# Editing a minibinder against an HTH iclR-type domain-containing protein

The target is an HTH iclR-type domain-containing protein from Actinomycetes.

Target sequence: MSEIFPDKFTPIERTIVGEAAALLALLGSHSMSVGQLYTEHRQTEASSTYDSFAAALTLLYGAGVLDYRDQIVRVT

Starting binder: SDDDDEEERRELIRLFLKKAKELFRTIAKAAGMDMPEDEIERSAEYFGRAYAKNIKKILRILARSRNPEVRKLAKELLEVVEKLEKLA

In silico complex, binder last:
Amino acid sequence: MSEIFPDKFTPIERTIVGEAAALLALLGSHSMSVGQLYTEHRQTEASSTYDSFAAALTLLYGAGVLDYRDQIVRVT
Amino acid sequence: SDDDDEEERRELIRLFLKKAKELFRTIAKAAGMDMPEDEIERSAEYFGRAYAKNIKKILRILARSRNPEVRKLAKELLEVVEKLEKLA
């Protein structure tokens, strides 16, 4: 990923914020491991890399909307 | 009147952009990500135009954030979005 947020040159689907929104939708009310989340995310976003996925998770954690414990993530 | 509604709409858009920049700045700082001010400005402008249909869902999640500044800004932005929808 190059941009964190969308702008006129970078549509939302190509941003870390867009990837973060997709991860929130995928998680829903579930809890899963980071590895499971990545695997499931790639089933619908095959172009996603682990680097962009990790950046999106970092953004969600920094934004204070994820609980992370023992390699398990869920929405707070 | 139409003039009053247009003036209110412009003021709400200005307030939205101000608060969206503050939100992006806060999240980037909390995530340890460097984001230059010009990038924040461009992103806030685009976010307001491009993301309107989904913005409330994202803001509702952010309004439950453990970060009190993120939570406050998200709630303020939700109020602005709802006022803009009433003028539409």
């Amino acid at each position: 990923m190059s941009e964190i947020f969308p702008d006129k040159f970078t549509p939302i689907e190509r941003t870390i914020v867009g990837e973060a929104a997709a991860l929130l939708a995928l998680l829903g009310s579930h809890s899963m491991s980071v590895g499971q989340l990545y695997t499931e995310h790639r089933q619908t976003e095959a172009s996603s890399t682990y680097d962009s996925f990790a950046a999106a998770l970092t953004l969600l954690y920094g934004a204070g909307v994820l609980d992370y414990r023992d390699q398990i993530v869920r929405v707070t | 009147s139409d003039d009053d509604d247009e003036e209110e709409r412009r003021e709400l858009i200005r307030l939205f952009l101000k608060k969206a920049k503050e939100l992006f700045r806060t999240i980037a700082k909390a995530a340890g990500m460097d984001m230059p001010e010009d990038e924040i400005e461009r992103s806030a402008e685009y976010f307001g135009r491009a993301y309107a249909k989904n913005i409330k869902k994202i803001l509702r999640i952010l309004a439950r954030s453990r970060n009190p500044e993120v939570r406050k800004l998200a709630k303020e932005l939700l109020e602005v979005v709802e006022k803009l929808e009433k003028l539409a």

Every structure and binding effect described here is predicted by computation, not measured.

## Round 1: alanine 31 to leucine

Ala31, in the binder's first helix, rests against target Thr58. Is the binder with leucine here predicted to be weaker or stronger?

Weaker, and no reliable binding arrangement emerges. Leucine may be too bulky to fit against the target's helix.

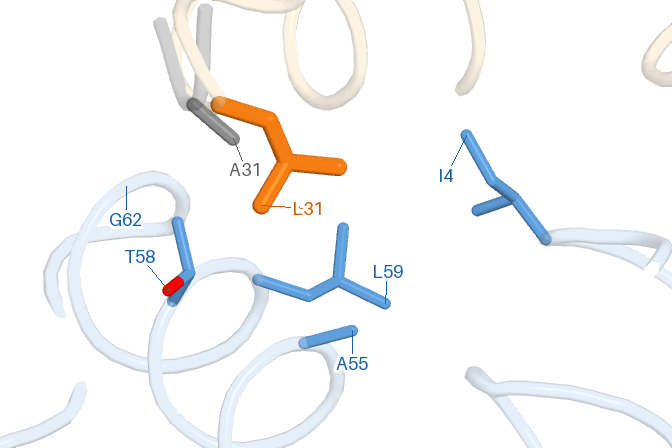
Alanine 31 to leucine, overlaid on the earlier pose near target Thr58, Leu59 and Gly62, with the old side chain gray, the new one orange and target residues blue. Dashes in these pictures mark polar contacts in a single prediction; a bond that most other predictions lack is treated as absent in the text.

## Round 2: alanine 30 to serine, methionine 35 to aspartate, isoleucine 58 to valine

The binder's Ala30 (first helix), Met35 (loop) and Ile58 (third helix) touch target Gly62, Phe5 and Ala21, respectively. Do these edits make the modelled association less stable?

Yes, and the binder's placement becomes uncertain. Each edit removes some nonpolar character, but their effects cannot be separated.

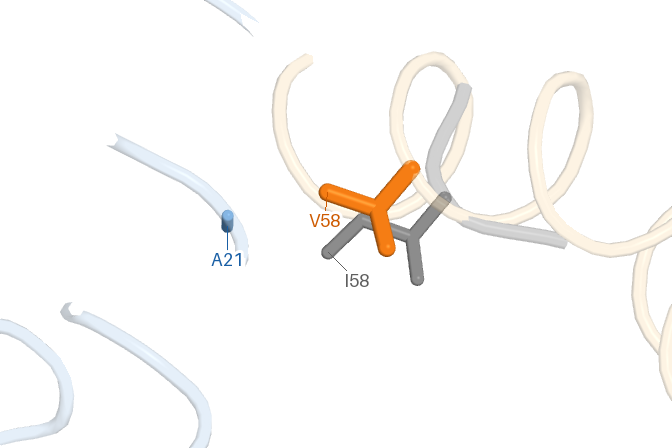
Isoleucine 58 to valine, with target Ala21.

## Round 3: serine 43 to phenylalanine

Ser43, in the binder's second helix, touches target Phe5 and hydrogen-bonds to the backbone of target Pro6. What does phenylalanine do to predicted binding?

Essentially nothing, so the starting design remains the current lead. The binder repositions: Phe43 meets target Thr15 and Val17, while binder Phe24 leaves target Phe5. New packing may offset what is lost.

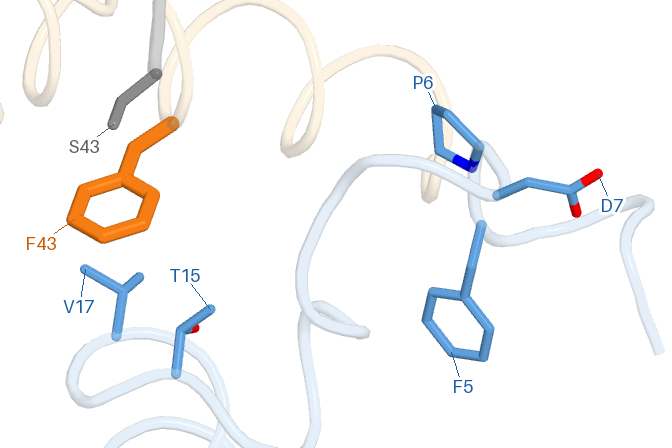
Serine 43 to phenylalanine, with target Phe5, Pro6, Thr15 and Val17.

## Round 4: alanine 31 to isoleucine, isoleucine 58 to leucine

Binder Ala31 touches target Thr58, and binder Ile58 touches target Ala21. True or false: these edits change predicted binding very little.

False; it deteriorates, with no dependable pose. Crowding at position 31 would echo round 1, though Leu58 could also contribute.

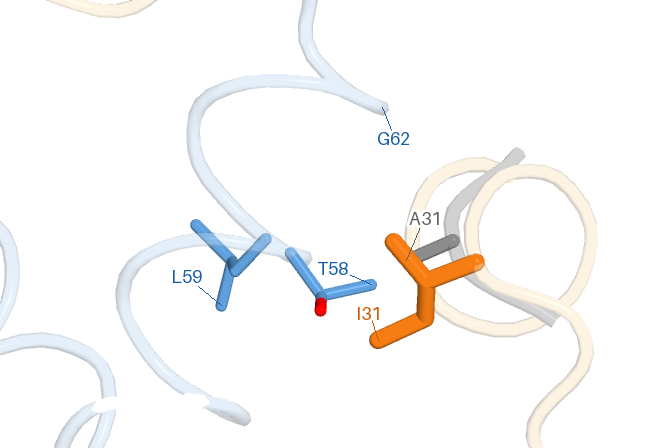
Alanine 31 to isoleucine, with target Thr58, Leu59 and Gly62.

## Round 5: isoleucine 61 to phenylalanine, asparagine 67 to arginine, valine 70 to isoleucine

Ile61, in the binder's third helix, contacts target Leu24 and Val65. Binder Asn67 (loop) grazes target Gly62 and Ala63, and Val70 (fourth helix) grazes that same alanine. Is this variant predicted to bind more tightly or more loosely?

More tightly, and it becomes the current lead. Phe61 lies against target Leu24, Arg67 covers target Gly62 and Ala63 and hydrogen-bonds to the glycine's backbone, and Ile70 settles onto target Ala63. Larger side chains probably fill gaps here, though no single edit can take the credit.

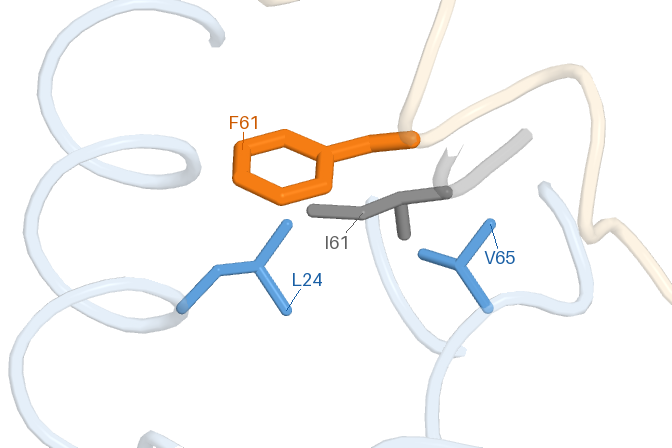
Isoleucine 61 to phenylalanine, with target Leu24 and Val65.

## Round 6: tyrosine 46 to arginine

Tyr46, in the binder's second helix, lies along target Pro6 and Asp7. With arginine, is predicted binding preserved, improved or reduced?

Greatly reduced, leaving no trustworthy pose. Arginine could in principle pair with the aspartate, but an aromatic ring against proline seems to matter more.

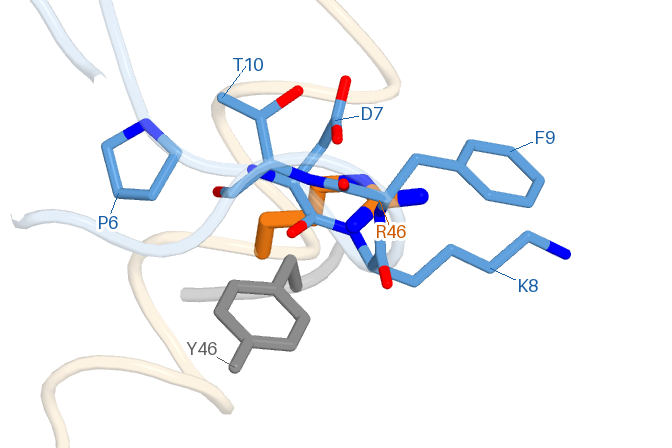
Tyrosine 46 to arginine, overlaid on the earlier pose beside target Pro6, Asp7 and Lys8.

## Round 7: tyrosine 51 to methionine

In the current lead, the binder's loop residue Tyr51 has no consistent target contact. Does methionine make the modelled binder weaker or stronger?

Weaker. Met51 has no lasting contact either, so the contacts leave this unexplained.

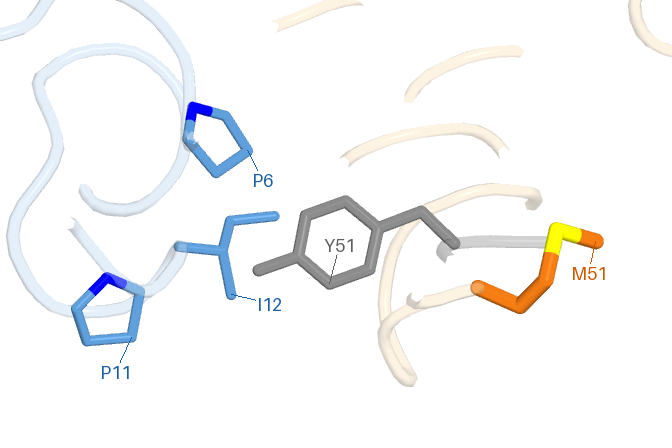
Tyrosine 51 to methionine, with target Pro6, Pro11 and Ile12.

## Round 8: tyrosine 51 to aspartate

The same binder tyrosine, without a regular partner on the target, now becomes aspartate. Does the predicted association become less stable?

No, it becomes more stable, and this variant is the current lead. Asp51 forms no persistent contact, but the binder moves, bringing its Phe47, Ala50 and Ile58 against target Ile12. The benefit is probably indirect: a short, charged residue may suit this loop better than tyrosine or methionine.

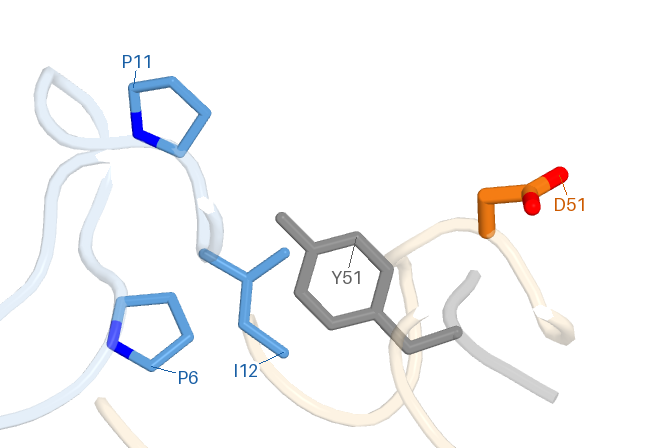
Tyrosine 51 to aspartate, with target Pro6, Pro11 and Ile12.

## Round 9: alanine 30 to glycine

Binder Ala30 now only brushes target Gly62. How does glycine affect predicted binding?

It impairs it. Gly30 still brushes that residue, but the binder slides, its Phe24 and Ile27 leaving target Phe5 and its Met33 leaving target Ile4. Contacts gained elsewhere apparently fail to compensate. Glycine may loosen the first helix.

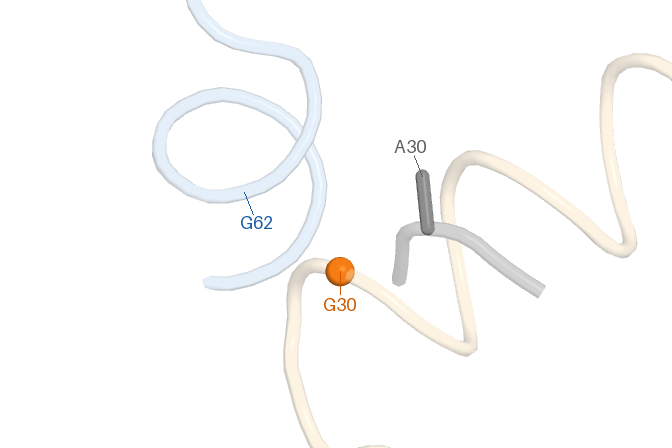
Alanine 30 to glycine, with target Gly62.

## Round 10: serine 43 to valine, tyrosine 46 to phenylalanine, phenylalanine 61 to isoleucine

Binder Ser43 engages target Phe5 and the Pro6 backbone, binder Tyr46 spans target Pro6 to Lys8, and binder Phe61 covers target Ala21 and Leu24. True or false: modelled binding barely changes with these edits.

False; it worsens. In a displaced pose, Val43 meets target Val17, Phe46 meets target Ile12, and Ile61 meets target Val65. Lost contact with target Ile4 through Lys8 may be the cost, but the responsible edit is unclear.

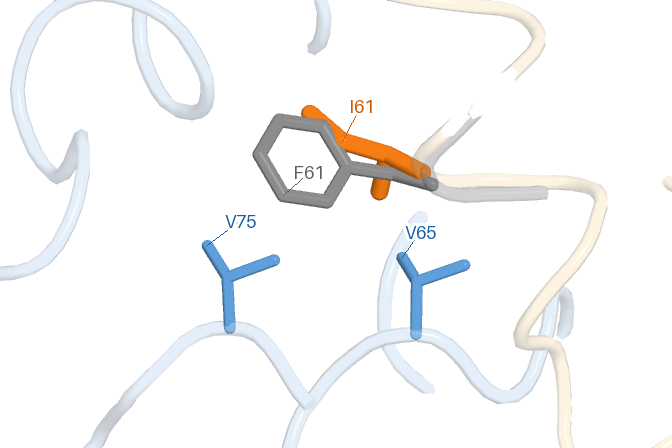
Phenylalanine 61 to isoleucine, with the old binder overlaid on the new pose near target Val65 and Val75.

## Round 11: tyrosine 46 to leucine

Binder Tyr46 rests along target Pro6, Asp7 and Lys8. Relative to the current lead, is the leucine variant expected to be a tighter or looser binder?

Looser. Leu46 merely skims target Thr15, and the repositioned binder loses contacts with target Ile4 and Phe5. As with arginine, this suggests that the target's loop prefers tyrosine's broad ring.

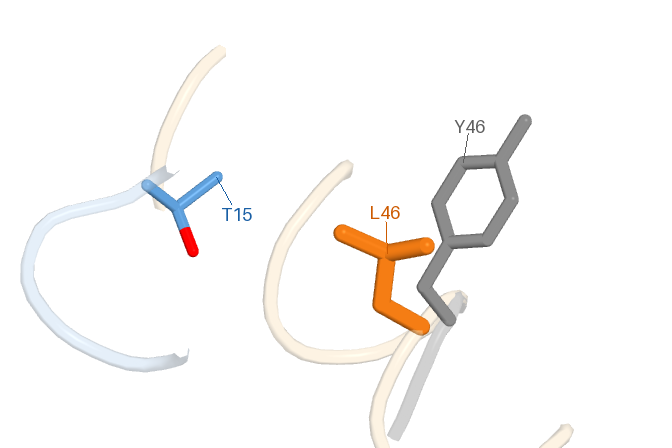
Tyrosine 46 to leucine, with the old binder overlaid on the new pose near target Thr15.

## Round 12: phenylalanine 24 to lysine, serine 43 to glutamine

Phe24, in the binder's first helix, and Ser43 both touch target Phe5; the serine also hydrogen-bonds to the target's Pro6 backbone. Do these edits preserve, improve or reduce computed binding?

They reduce it sharply, and no convincing complex forms. A charge beside target Phe5 is a plausible cause, particularly since position 43 tolerated bulk in round 3, but neither edit is tested alone.

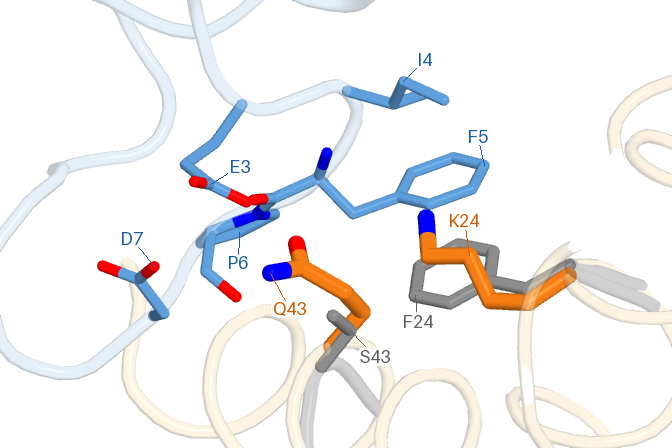
Serine 43 to glutamine and phenylalanine 24 to lysine, overlaid on the earlier pose near target Ile4, Phe5 and Pro6.

## Round 13: leucine 62 to histidine

Leu62, in the binder's third helix, lightly touches target Ala63 and Val65. With histidine, is predicted binding weaker or stronger?

Much weaker, with no settled placement. Such light contacts hardly explain this; the polar ring may disturb the binder's own packing.

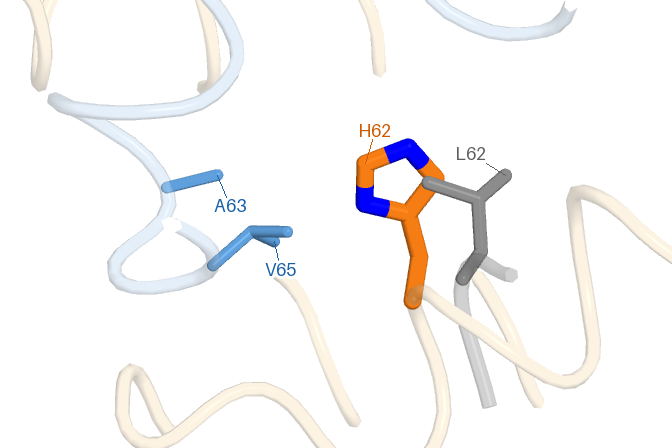
Leucine 62 to histidine, with target Ala63 and Val65.

## Round 14: glutamate 11 to arginine, leucine 17 to glutamate

Both residues sit in the binder's first helix, without sustained target contact. Do these edits destabilize the modelled association?

No, they stabilize it, and both join the current lead. Neither new residue engages the target, and some packing against target Ile12, Thr58 and Leu59 disappears. The contacts do not explain the gain, which may arise within the binder.

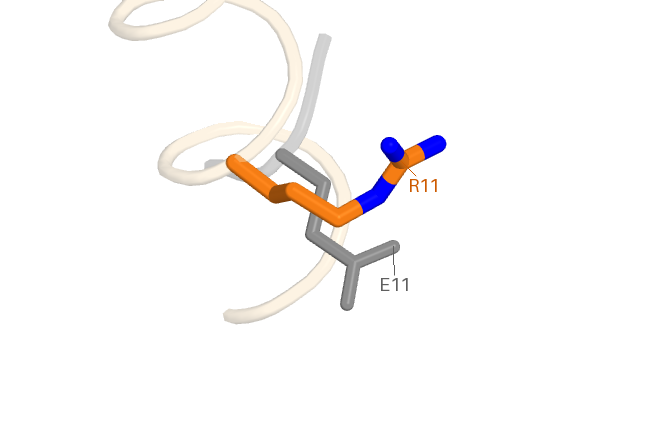
Glutamate 11 to arginine, with no target residue close enough to draw.

## Round 15: aspartate 51 to tyrosine, arginine 67 to asparagine, isoleucine 70 to valine

Binder Asp51 has no regular target partner, binder Arg67 holds target Gly62 and Ala63, and binder Ile70 touches target Ala63. What does restoring the starting residues do to predicted binding?

It impairs it severely. Tyr51 remains unengaged, Asn67 and Val70 only graze target Ala63, and the hydrogen bond to target Gly62 is gone. Binder Ile58 also leaves target Ile12. This fits rounds 5 and 8, without showing each reversal's share.

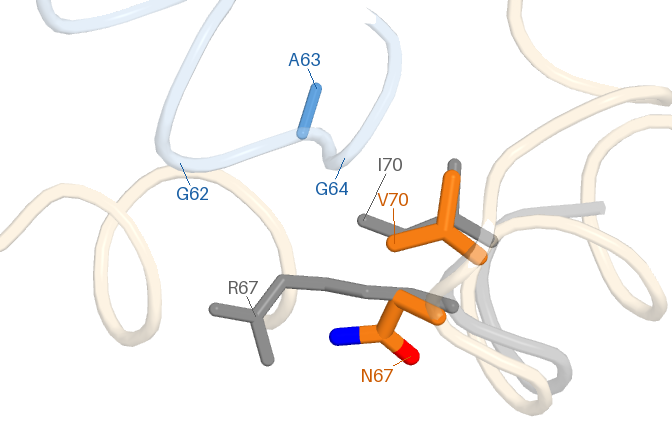
Arginine 67 to asparagine and isoleucine 70 to valine, with target Gly62, Ala63 and Gly64.

## Round 16: asparagine 54 to glutamate

Asn54, in the binder's third helix, leans on target Ile12. True or false: glutamate leaves predicted binding much as it is.

False; it improves, making this the current lead. Glu54 touches the same target residue, so the contacts offer no clear reason. Glutamate's greater preference for helices may help.

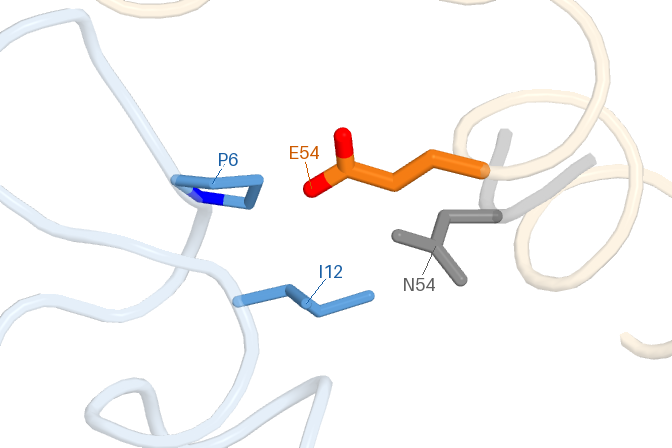
Asparagine 54 to glutamate, with target Pro6 and Ile12.

## Round 17: alanine 30 to glycine, proline 36 to serine, isoleucine 40 to leucine

Binder Ala30 skims target Gly62, while binder Pro36 (loop) and Ile40 (second helix) keep no steady hold on the target. Is this variant's modelled binding tighter or looser?

Far looser. The edited positions contact the target much as before, but binder Arg42 loses its salt bridge to target Glu3 and its contact with target Phe9, and binder Met33 leaves target Ile16. Gly30 was unfavorable alone, and the other edits may add to the damage.

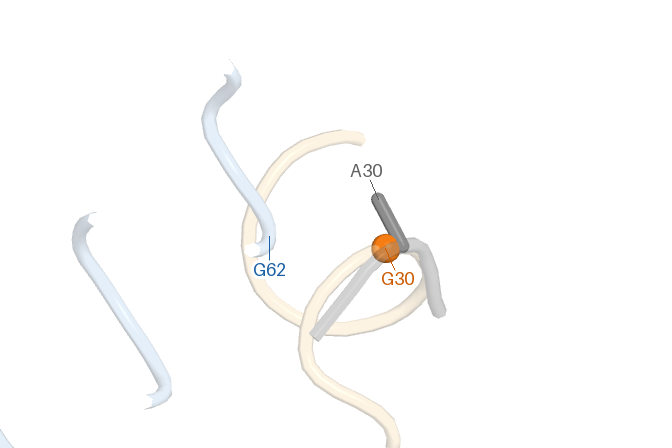
Alanine 30 to glycine, with target Gly62.

## The final design

The best design comes from round 16 and carries the edits of rounds 5, 8, 14 and 16. Its interface is modelled with confidence, and it is predicted to bind far better than the starting binder.

Final binder: SDDDDEEERRRLIRLFEKKAKELFRTIAKAAGMDMPEDEIERSAEYFGRADAKEIKKILRFLARSRRPEIRKLAKELLEVVEKLEKLA

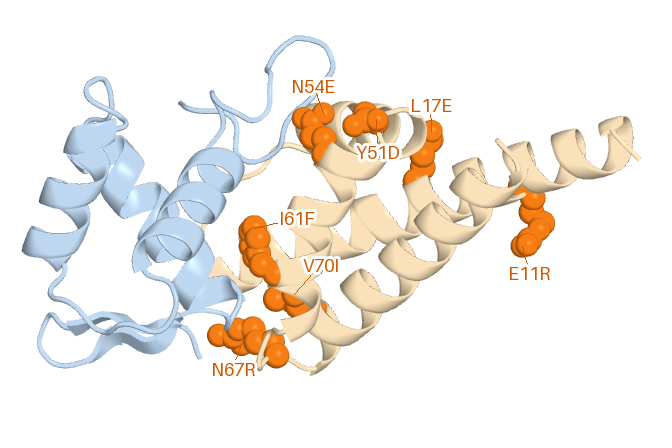
The final complex, with the target pale blue, the binder pale orange and side chains that differ from the start as orange spheres.

## What this target wants

The predictions favor a close hold on the target's loop from Glu3 to Phe9. Nonpolar binder residues Phe24, Ile27, Met33 and Met35 gather around target Ile4 and Phe5, while binder Tyr46 lays its ring along target Pro6 to Lys8. Binder Ser43 hydrogen-bonds to the loop's backbone, though phenylalanine was tolerated there in an early round, and binder Arg42 pairs with target Glu3 and Asp7.

They also favor nonpolar cover, from binder Ile58 and Phe61, over target Ile12, Val17, Ala21 and Leu24. Around target Gly62 and Ala63, the preferred combination is binder Arg67, long enough to hydrogen-bond to the backbone, with Ile70. Binder Asp51, Glu54 and the Arg11–Glu17 pair are favored for less direct reasons.

In the binder, the predictions argue against bulk at 31, glycine at 30, arginine or leucine at 46, methionine at 51 and histidine at 62. Charges at 24 or 35, beside target Phe5, also look risky, although that evidence comes only from combined edits.